Reading a nanobody against a DUF523 domain protein, one substitution at a time

Target, DUF523 domain-containing protein from Bacteria (possibly one domain of it): MRILVSACLMGLCTRYDGGHCENEELISLGTRHTLIPVCPEQLGGLPTPRVPCERVGDAILSKDGTDHTAAFERGAAEAFKLYKISGCAAAVLKARSPSCGKGPIYDGSFTGKLTDRAGVFAQKLLDAGIQVYDEGEISQIKY
Starting nanobody, with both chains numbered straight along the sequence shown: EVQLVESGGGVVQPGGSLRLSCVASRIIFGSYDFAWYRQTPGNQRDWLATINDDGSTSYADSVKGRFTVSRDNAKNTVYLQMNSLRPEDTALYYCRDDKNGYWGQGTLVTVSS

The predicted pose of the binder on its target:
Amino acid sequence: MRILVSACLMGLCTRYDGGHCENEELISLGTRHTLIPVCPEQLGGLPTPRVPCERVGDAILSKDGTDHTAAFERGAAEAFKLYKISGCAAAVLKARSPSCGKGPIYDGSFTGKLTDRAGVFAQKLLDAGIQVYDEGEISQIKY
Amino acid sequence: EVQLVESGGGVVQPGGSLRLSCVASRIIFGSYDFAWYRQTPGNQRDWLATINDDGSTSYADSVKGRFTVSRDNAKNTVYLQMNSLRPEDTALYYCRDDKNGYWGQGTLVTVSS
Repeated sequence: MRILVSACLMGLCTRYDGGHCENEELISLGTRHTLIPVCPEQLGGLPTPRVPCERVGDAILSKDGTDHTAAFERGAAEAFKLYKISGCAAAVLKARSPSCGKGPIYDGSFTGKLTDRAGVFAQKLLDAGIQVYDEGEISQIKY
Repeated sequence: EVQLVESGGGVVQPGGSLRLSCVASRIIFGSYDFAWYRQTPGNQRDWLATINDDGSTSYADSVKGRFTVSRDNAKNTVYLQMNSLRPEDTALYYCRDDKNGYWGQGTLVTVSS
């Protein structure tokens, strides 16, 4: 099946700090499935590297209070378009991300505290009834 | 590889308390974040609480004020103290190493009269 994945989990340097979080279990899944990488924050026009953001109420803010909500929303819409056009059946998304986290995510205090919310893109998938996994749930994916 | 073993589950009456334990092996315990989840049949695992490597804690709204997560790095153990238990807390409870994505096998908690 086709699976939309957070690009950083495939080893692409798309994280906010310019790094990656390559996951070998996910990459090995690509021997049986077609993995389609996405970075919703880049699709929204944000650079790499970029300032880290957290969800604060209905907004996505950097620590200095700059509002990045529009970029996150654009990126989520474009990533959802890619999901549909590519005929994906599920997604594997990076945990805790303000775009990709299926929940919990950081609570907007920039202190490492978590809240029972989803990132902007992940929420869009969950609202559509789409199966979303994080990088620690790959073993739960069935044929 | 990390191995996580949960224990302390059992049958308890509504309003009762239980303390769950999760022992981690083959890991430097104080370097990672640990979380508790629970799962009812036919549903996804629900996040309950996290304790970070610096000792800070976070809770889902459904358990805030009733559940307390803590850690003992000398014993490589994470705890979940569950108070004021309700029938809807009946579930299979999992410990998770959030950094590496490893899960324990779970311990069953049943709240019934």

Every structure and every binding outcome described here is computed by a model; none has been measured.

Problem: The parent, meaning the best design so far, is the starting nanobody. What happens when D33T in CDR1 and N52L in CDR2 are made together? One removes a negative charge, and the other trades a polar amide for a greasy side chain.

Solution: The pair is predicted to bind worse, so the parent stays. Neither design settles into a placement on the target that the model trusts, so no contact can explain the drop, and the two substitutions cannot be told apart.

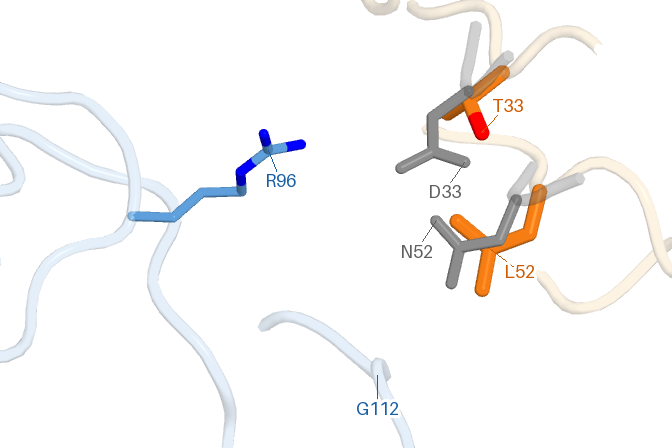
Close-up of D33T and N52L near the target's R96 and G112, with old side chains in gray, new ones in orange and target residues in blue. These views use one predicted model apiece and draw its polar contacts as dashes; the text goes by what most predictions agree on, which may be fewer bonds.

Problem: What do two added positive charges do, with S58R in CDR2 and G101R in CDR3? Both replace a small residue with a long, charged one.

Solution: The variant scores below the parent, which is kept. Again there is no trustworthy placement before or after, so the contacts are silent on the cause, and either arginine could be responsible.

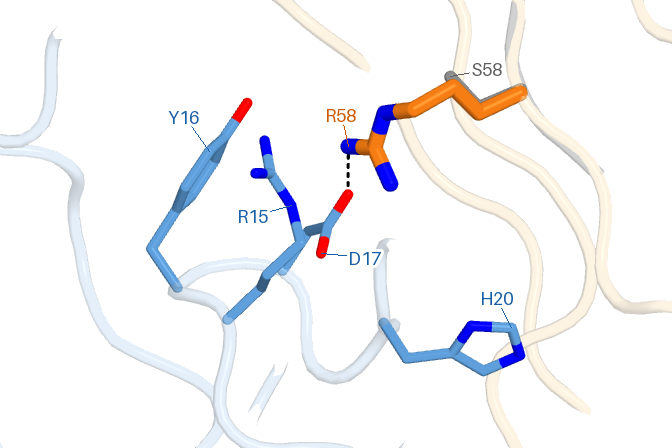
Close-up of S58R, with the old binder laid onto the new pose and the target's R15, Y16, D17 and H20 drawn.

Problem: The binder's own R96, in CDR3, carries a positive charge. What does R96G do, leaving no side chain there at all?

Solution: This substitution is expected to reduce affinity, and the parent carries on unchanged. Glycine takes away the charge and the reach of arginine, and may also loosen the loop. Which of these matters cannot be read from the models, since neither design has a reliable position on the target.

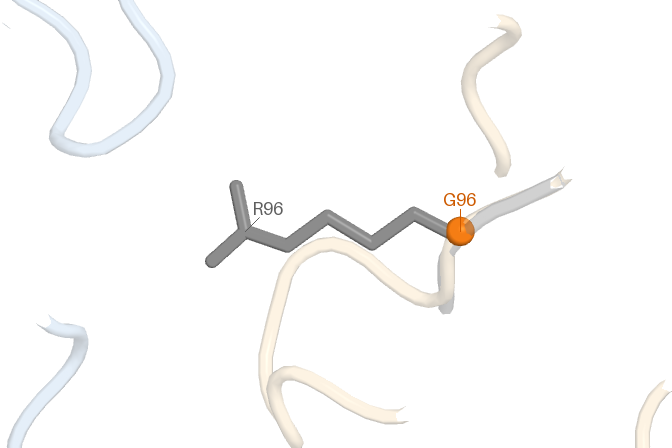
Close-up of R96G, with the old binder laid onto the new pose and no target residue close enough to be drawn.

Problem: S58 in CDR2 is small and has a hydroxyl. S58T keeps the hydroxyl and adds one methyl group. How does so mild a change fare?

Solution: S58T is predicted to weaken binding, so S58 remains. The step shows that similar chemistry is no guarantee of a similar result, but with no dependable placement for either design, the reason stays open.

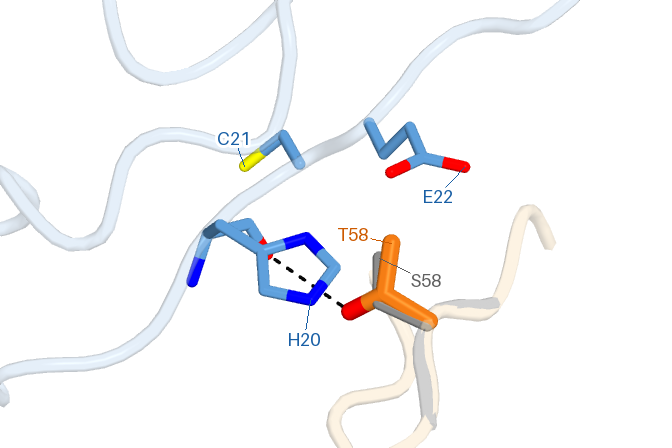
Close-up of S58T, with the old binder laid onto the new pose and the target's H20, C21 and E22 drawn.

Problem: What if the same position loses its hydroxyl and becomes greasy, as in S58V?

Solution: Valine also scores below the parent, and serine is retained. It has nearly the shape of threonine but cannot hydrogen-bond through its side chain. The model still offers no trusted contacts to compare.

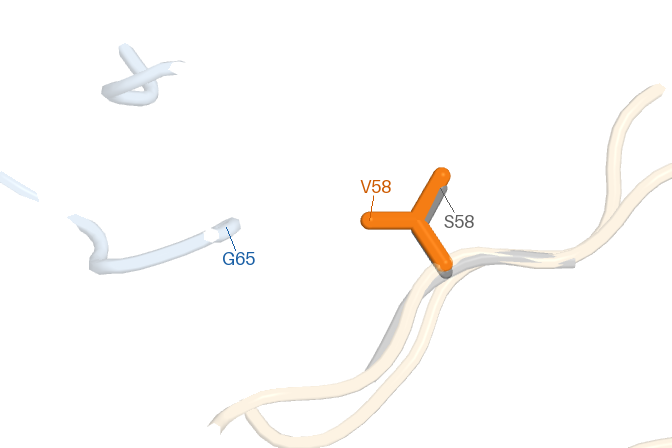
Close-up of S58V, with the old binder laid onto the new pose and the target's G65 drawn.

Problem: S58A strips the side chain back to a single methyl group, smaller than serine and without its hydroxyl. Is small size enough at this position?

Solution: Apparently not: the alanine variant is predicted to bind worse, and the parent is unchanged. A lost hydroxyl is a possible cause, though without a settled placement this is only a guess.

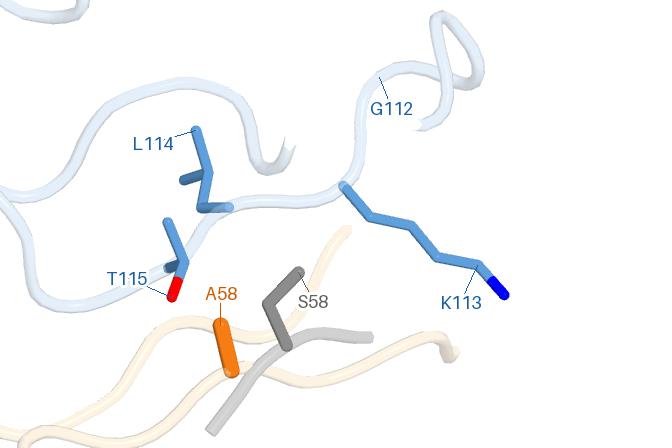
Close-up of S58A near the target's G112, K113, L114 and T115.

Problem: D53, also in CDR2, is acidic. What does D53K do, swapping a negative charge for a positive one?

Solution: It is predicted to strengthen binding by a large margin, and D53K joins the parent. The model now places the nanobody on the target with confidence. Yet K53 itself makes no lasting contact there, so the contacts do not explain the gain.

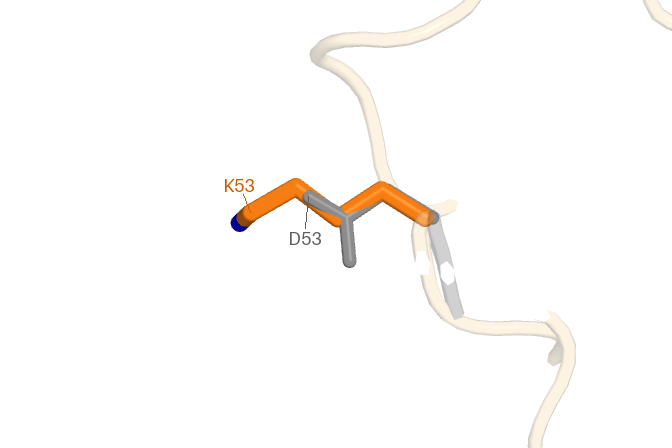
Close-up of D53K, with no target residue close enough to be drawn.

Problem: The parent now carries D53K. What follows from T57N in CDR2 together with G101D in CDR3? The first swaps one polar residue for another, while the second adds a negative charge.

Solution: The pair is predicted to bind far worse, and neither substitution is kept. In the parent, the backbone of T57 hydrogen-bonds to the target's K113, and G101 makes only slight contact with the target's G136. The variant has no reliable placement. The new acid may be repelled by E135 and E137, which flank G136, but the step does not separate it from T57N.

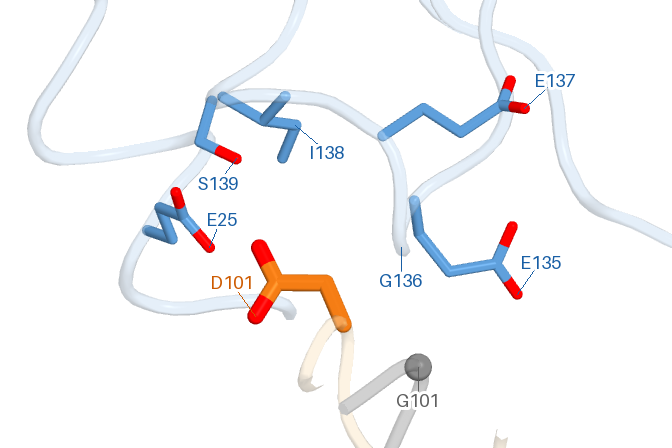
Close-up of G101D, with the variant laid onto the earlier design's pose and the target's E25, E135, G136, E137, I138 and S139 drawn.

Problem: D33 in CDR1 is acidic. What does D33S do, leaving a small polar side chain with no charge?

Solution: Affinity is expected to fall sharply, so D33 stays in the parent. There it forms a salt bridge with the target's R96. Serine cannot form one, which probably contributes to the loss of a trusted placement.

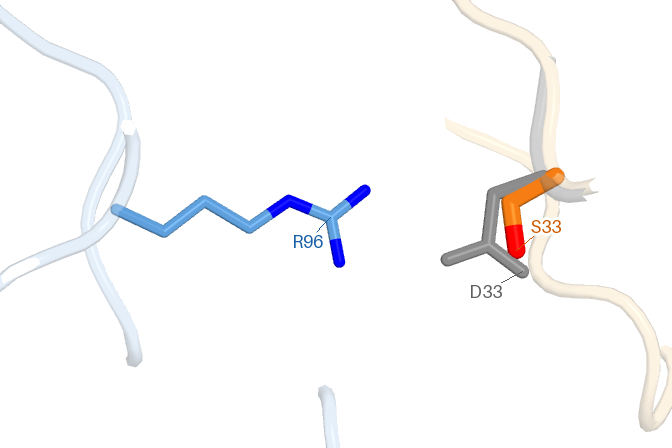
Close-up of D33S, with the variant laid onto the earlier design's pose and the target's R96 drawn.

Problem: Could a large aromatic ring serve at the same position? D33Y tests a side chain that is polar at its tip but uncharged.

Solution: D33Y scores far below the parent, which is retained. The salt bridge to the target's R96 is again what the parent has to lose, and the variant has no dependable pose. The likeliest reading is that neither bulk nor a hydroxyl replaces the negative charge.

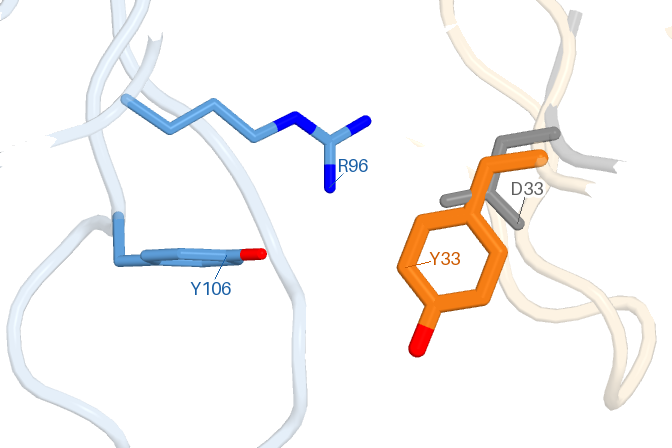
Close-up of D33Y near the target's R96 and Y106.

Problem: S58Y puts a hydroxyl back at position 58 in CDR2, but at the end of a large ring. How does it compare with serine?

Solution: It is predicted to bind far worse, leaving S58 in place. In the parent, the S58 side chain hydrogen-bonds to the backbone of the target's L114 and also rests against that residue. Tyrosine is probably too large for so close a fit, and the trusted placement is gone.

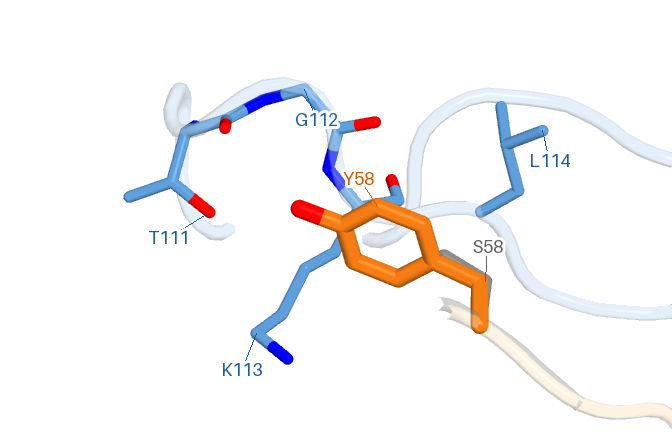
Close-up of S58Y, with the variant laid onto the earlier design's pose and the target's T111, G112, K113 and L114 drawn.

Problem: What happens when two CDR2 positions change together, with T50E adding a negative charge and S58W adding the largest side chain of all?

Solution: Binding is predicted to weaken greatly, and the parent is kept. Both T50 and S58 touch the target's L114 there, and S58 also hydrogen-bonds to its backbone. A charge facing greasy L114, a bulky ring, or both could be at fault; the paired step cannot say which.

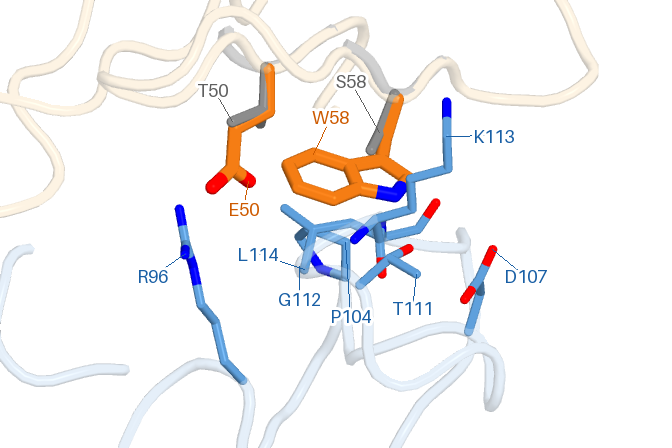
Close-up of T50E and S58W, with the variant laid onto the earlier design's pose and the target's R96, P104, D107, T111, G112, K113 and L114 drawn.

Problem: Y32I in CDR1 swaps an aromatic ring for a smaller greasy side chain, while T57D in CDR2 adds a negative charge. What does the pair do?

Solution: The pair is predicted to bind better, and both substitutions enter the parent. Position 32 has no steady contact with the target before or after. At position 57 the backbone hydrogen bond to the target's K113 remains, and D57 adds a salt bridge to the same lysine. That attraction of opposite charges is a plausible source of the gain, though Y32I was not tested apart from it.

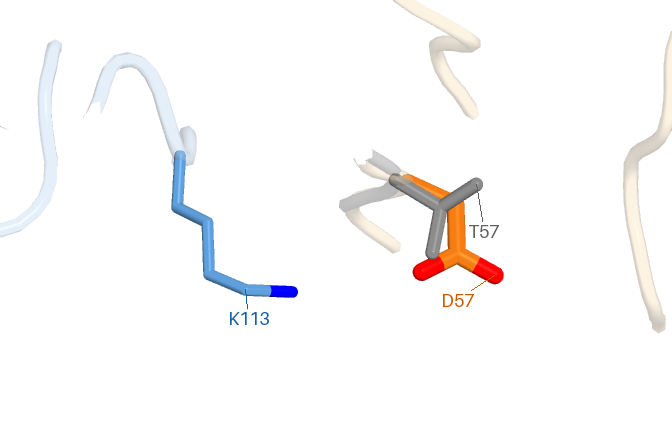
Close-up of T57D near the target's K113.

Problem: The parent now holds D53K, Y32I and T57D. What does G101F do in CDR3, where glycine has no side chain and phenylalanine brings a large aromatic one?

Solution: This substitution is expected to enhance affinity, and F101 is carried forward. G101 made only slight contact with the target's G136; F101 lies against A95, E135 and G136, so its larger surface probably helps. Elsewhere the results are mixed. The backbone of D61 gains a hydrogen bond to the target's D116, but the two acids sit close together, and D57 loses its salt bridge to K113.

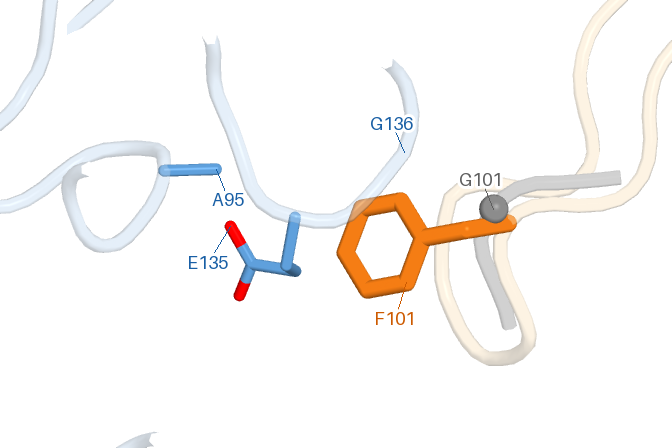
Close-up of G101F near the target's A95, E135 and G136.

Problem: The binder's R96 comes up again, now in the improved parent. R96S keeps a small polar side chain but removes the positive charge. Is polarity enough?

Solution: No: R96S scores far below the parent, and arginine is retained. In the parent, the binder's R96 forms a salt bridge with the target's D134. Serine has no charge to offer that acid, a likely reason why the trusted placement disappears.

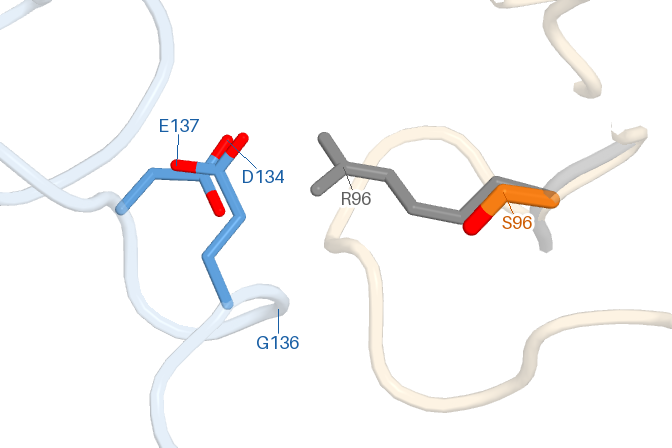
Close-up of R96S, with the variant laid onto the earlier design's pose and the target's D134, G136 and E137 drawn.

Problem: What do two histidines do, with N52H in CDR2 and D98H in CDR3? The first replaces an amide with a ring, and the second removes a negative charge.

Solution: The double substitution is predicted to bind far worse, so the parent stands. There, the N52 side chain hydrogen-bonds to the backbone of the target's G112, and D98 forms a salt bridge with the target's R96. Histidine cannot supply D98's negative charge, which may be part of the loss, but N52H could matter too.

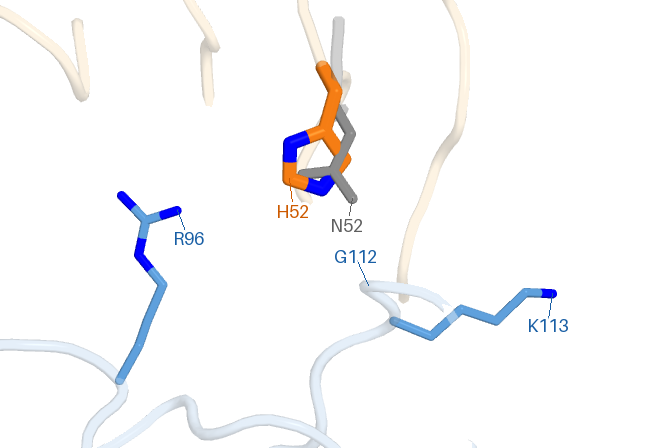
Close-up of N52H near the target's R96, G112 and K113.

The best design overall is therefore the starting nanobody with Y32I, D53K, T57D and G101F. It is predicted to bind far better than the start, with a confidently modelled interface.

Final nanobody: EVQLVESGGGVVQPGGSLRLSCVASRIIFGSIDFAWYRQTPGNQRDWLATINKDGSDSYADSVKGRFTVSRDNAKNTVYLQMNSLRPEDTALYYCRDDKNFYWGQGTLVTVSS

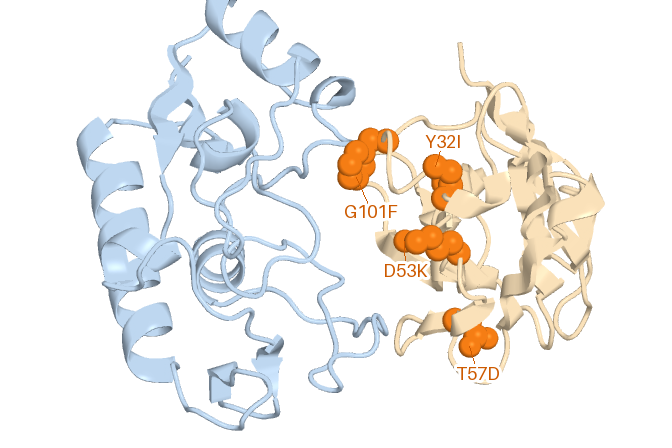
The whole final complex, with the target in pale blue, the binder in pale orange and the side chains that differ from the start as orange spheres.

What does this target want from a binder? The predictions favor matched charges first. The target's R96 calls for acids, supplied by D33 and D98, and its D134 calls for a base, supplied by the binder's R96. Uncharged replacements at binder positions 33 and 96 lose each time they are tried alone. The case for D98 is less certain, because it changed only alongside N52.

Around the target's G112 and L114, the predictions favor small, polar side chains. S58 is the clearest case: threonine, valine, alanine and tyrosine all do worse there, so both the hydroxyl and the small size seem to matter. N52 and T50 also touch this stretch, but they were changed only in pairs, so their own importance is unproven.

Near the target's A95, E135 and G136, a broad aromatic side chain at position 101 is favored. Aspartate and arginine there appeared only in losing pairs, so caution about charge is reasonable but not established. The unchanged framework residues Q44, R45, W47 and W103 also contact the target in the final model, which makes them sensible to keep, though none was tested.

Two lessons remain open. D53K brings a large predicted gain without a lasting contact, so a helpful position need not touch the target. T57D arrived with Y32I, and its salt bridge is later lost, so its lasting value is unclear. Above all, the predictions advise against removing a charge that has an opposite partner, or crowding the small site at S58.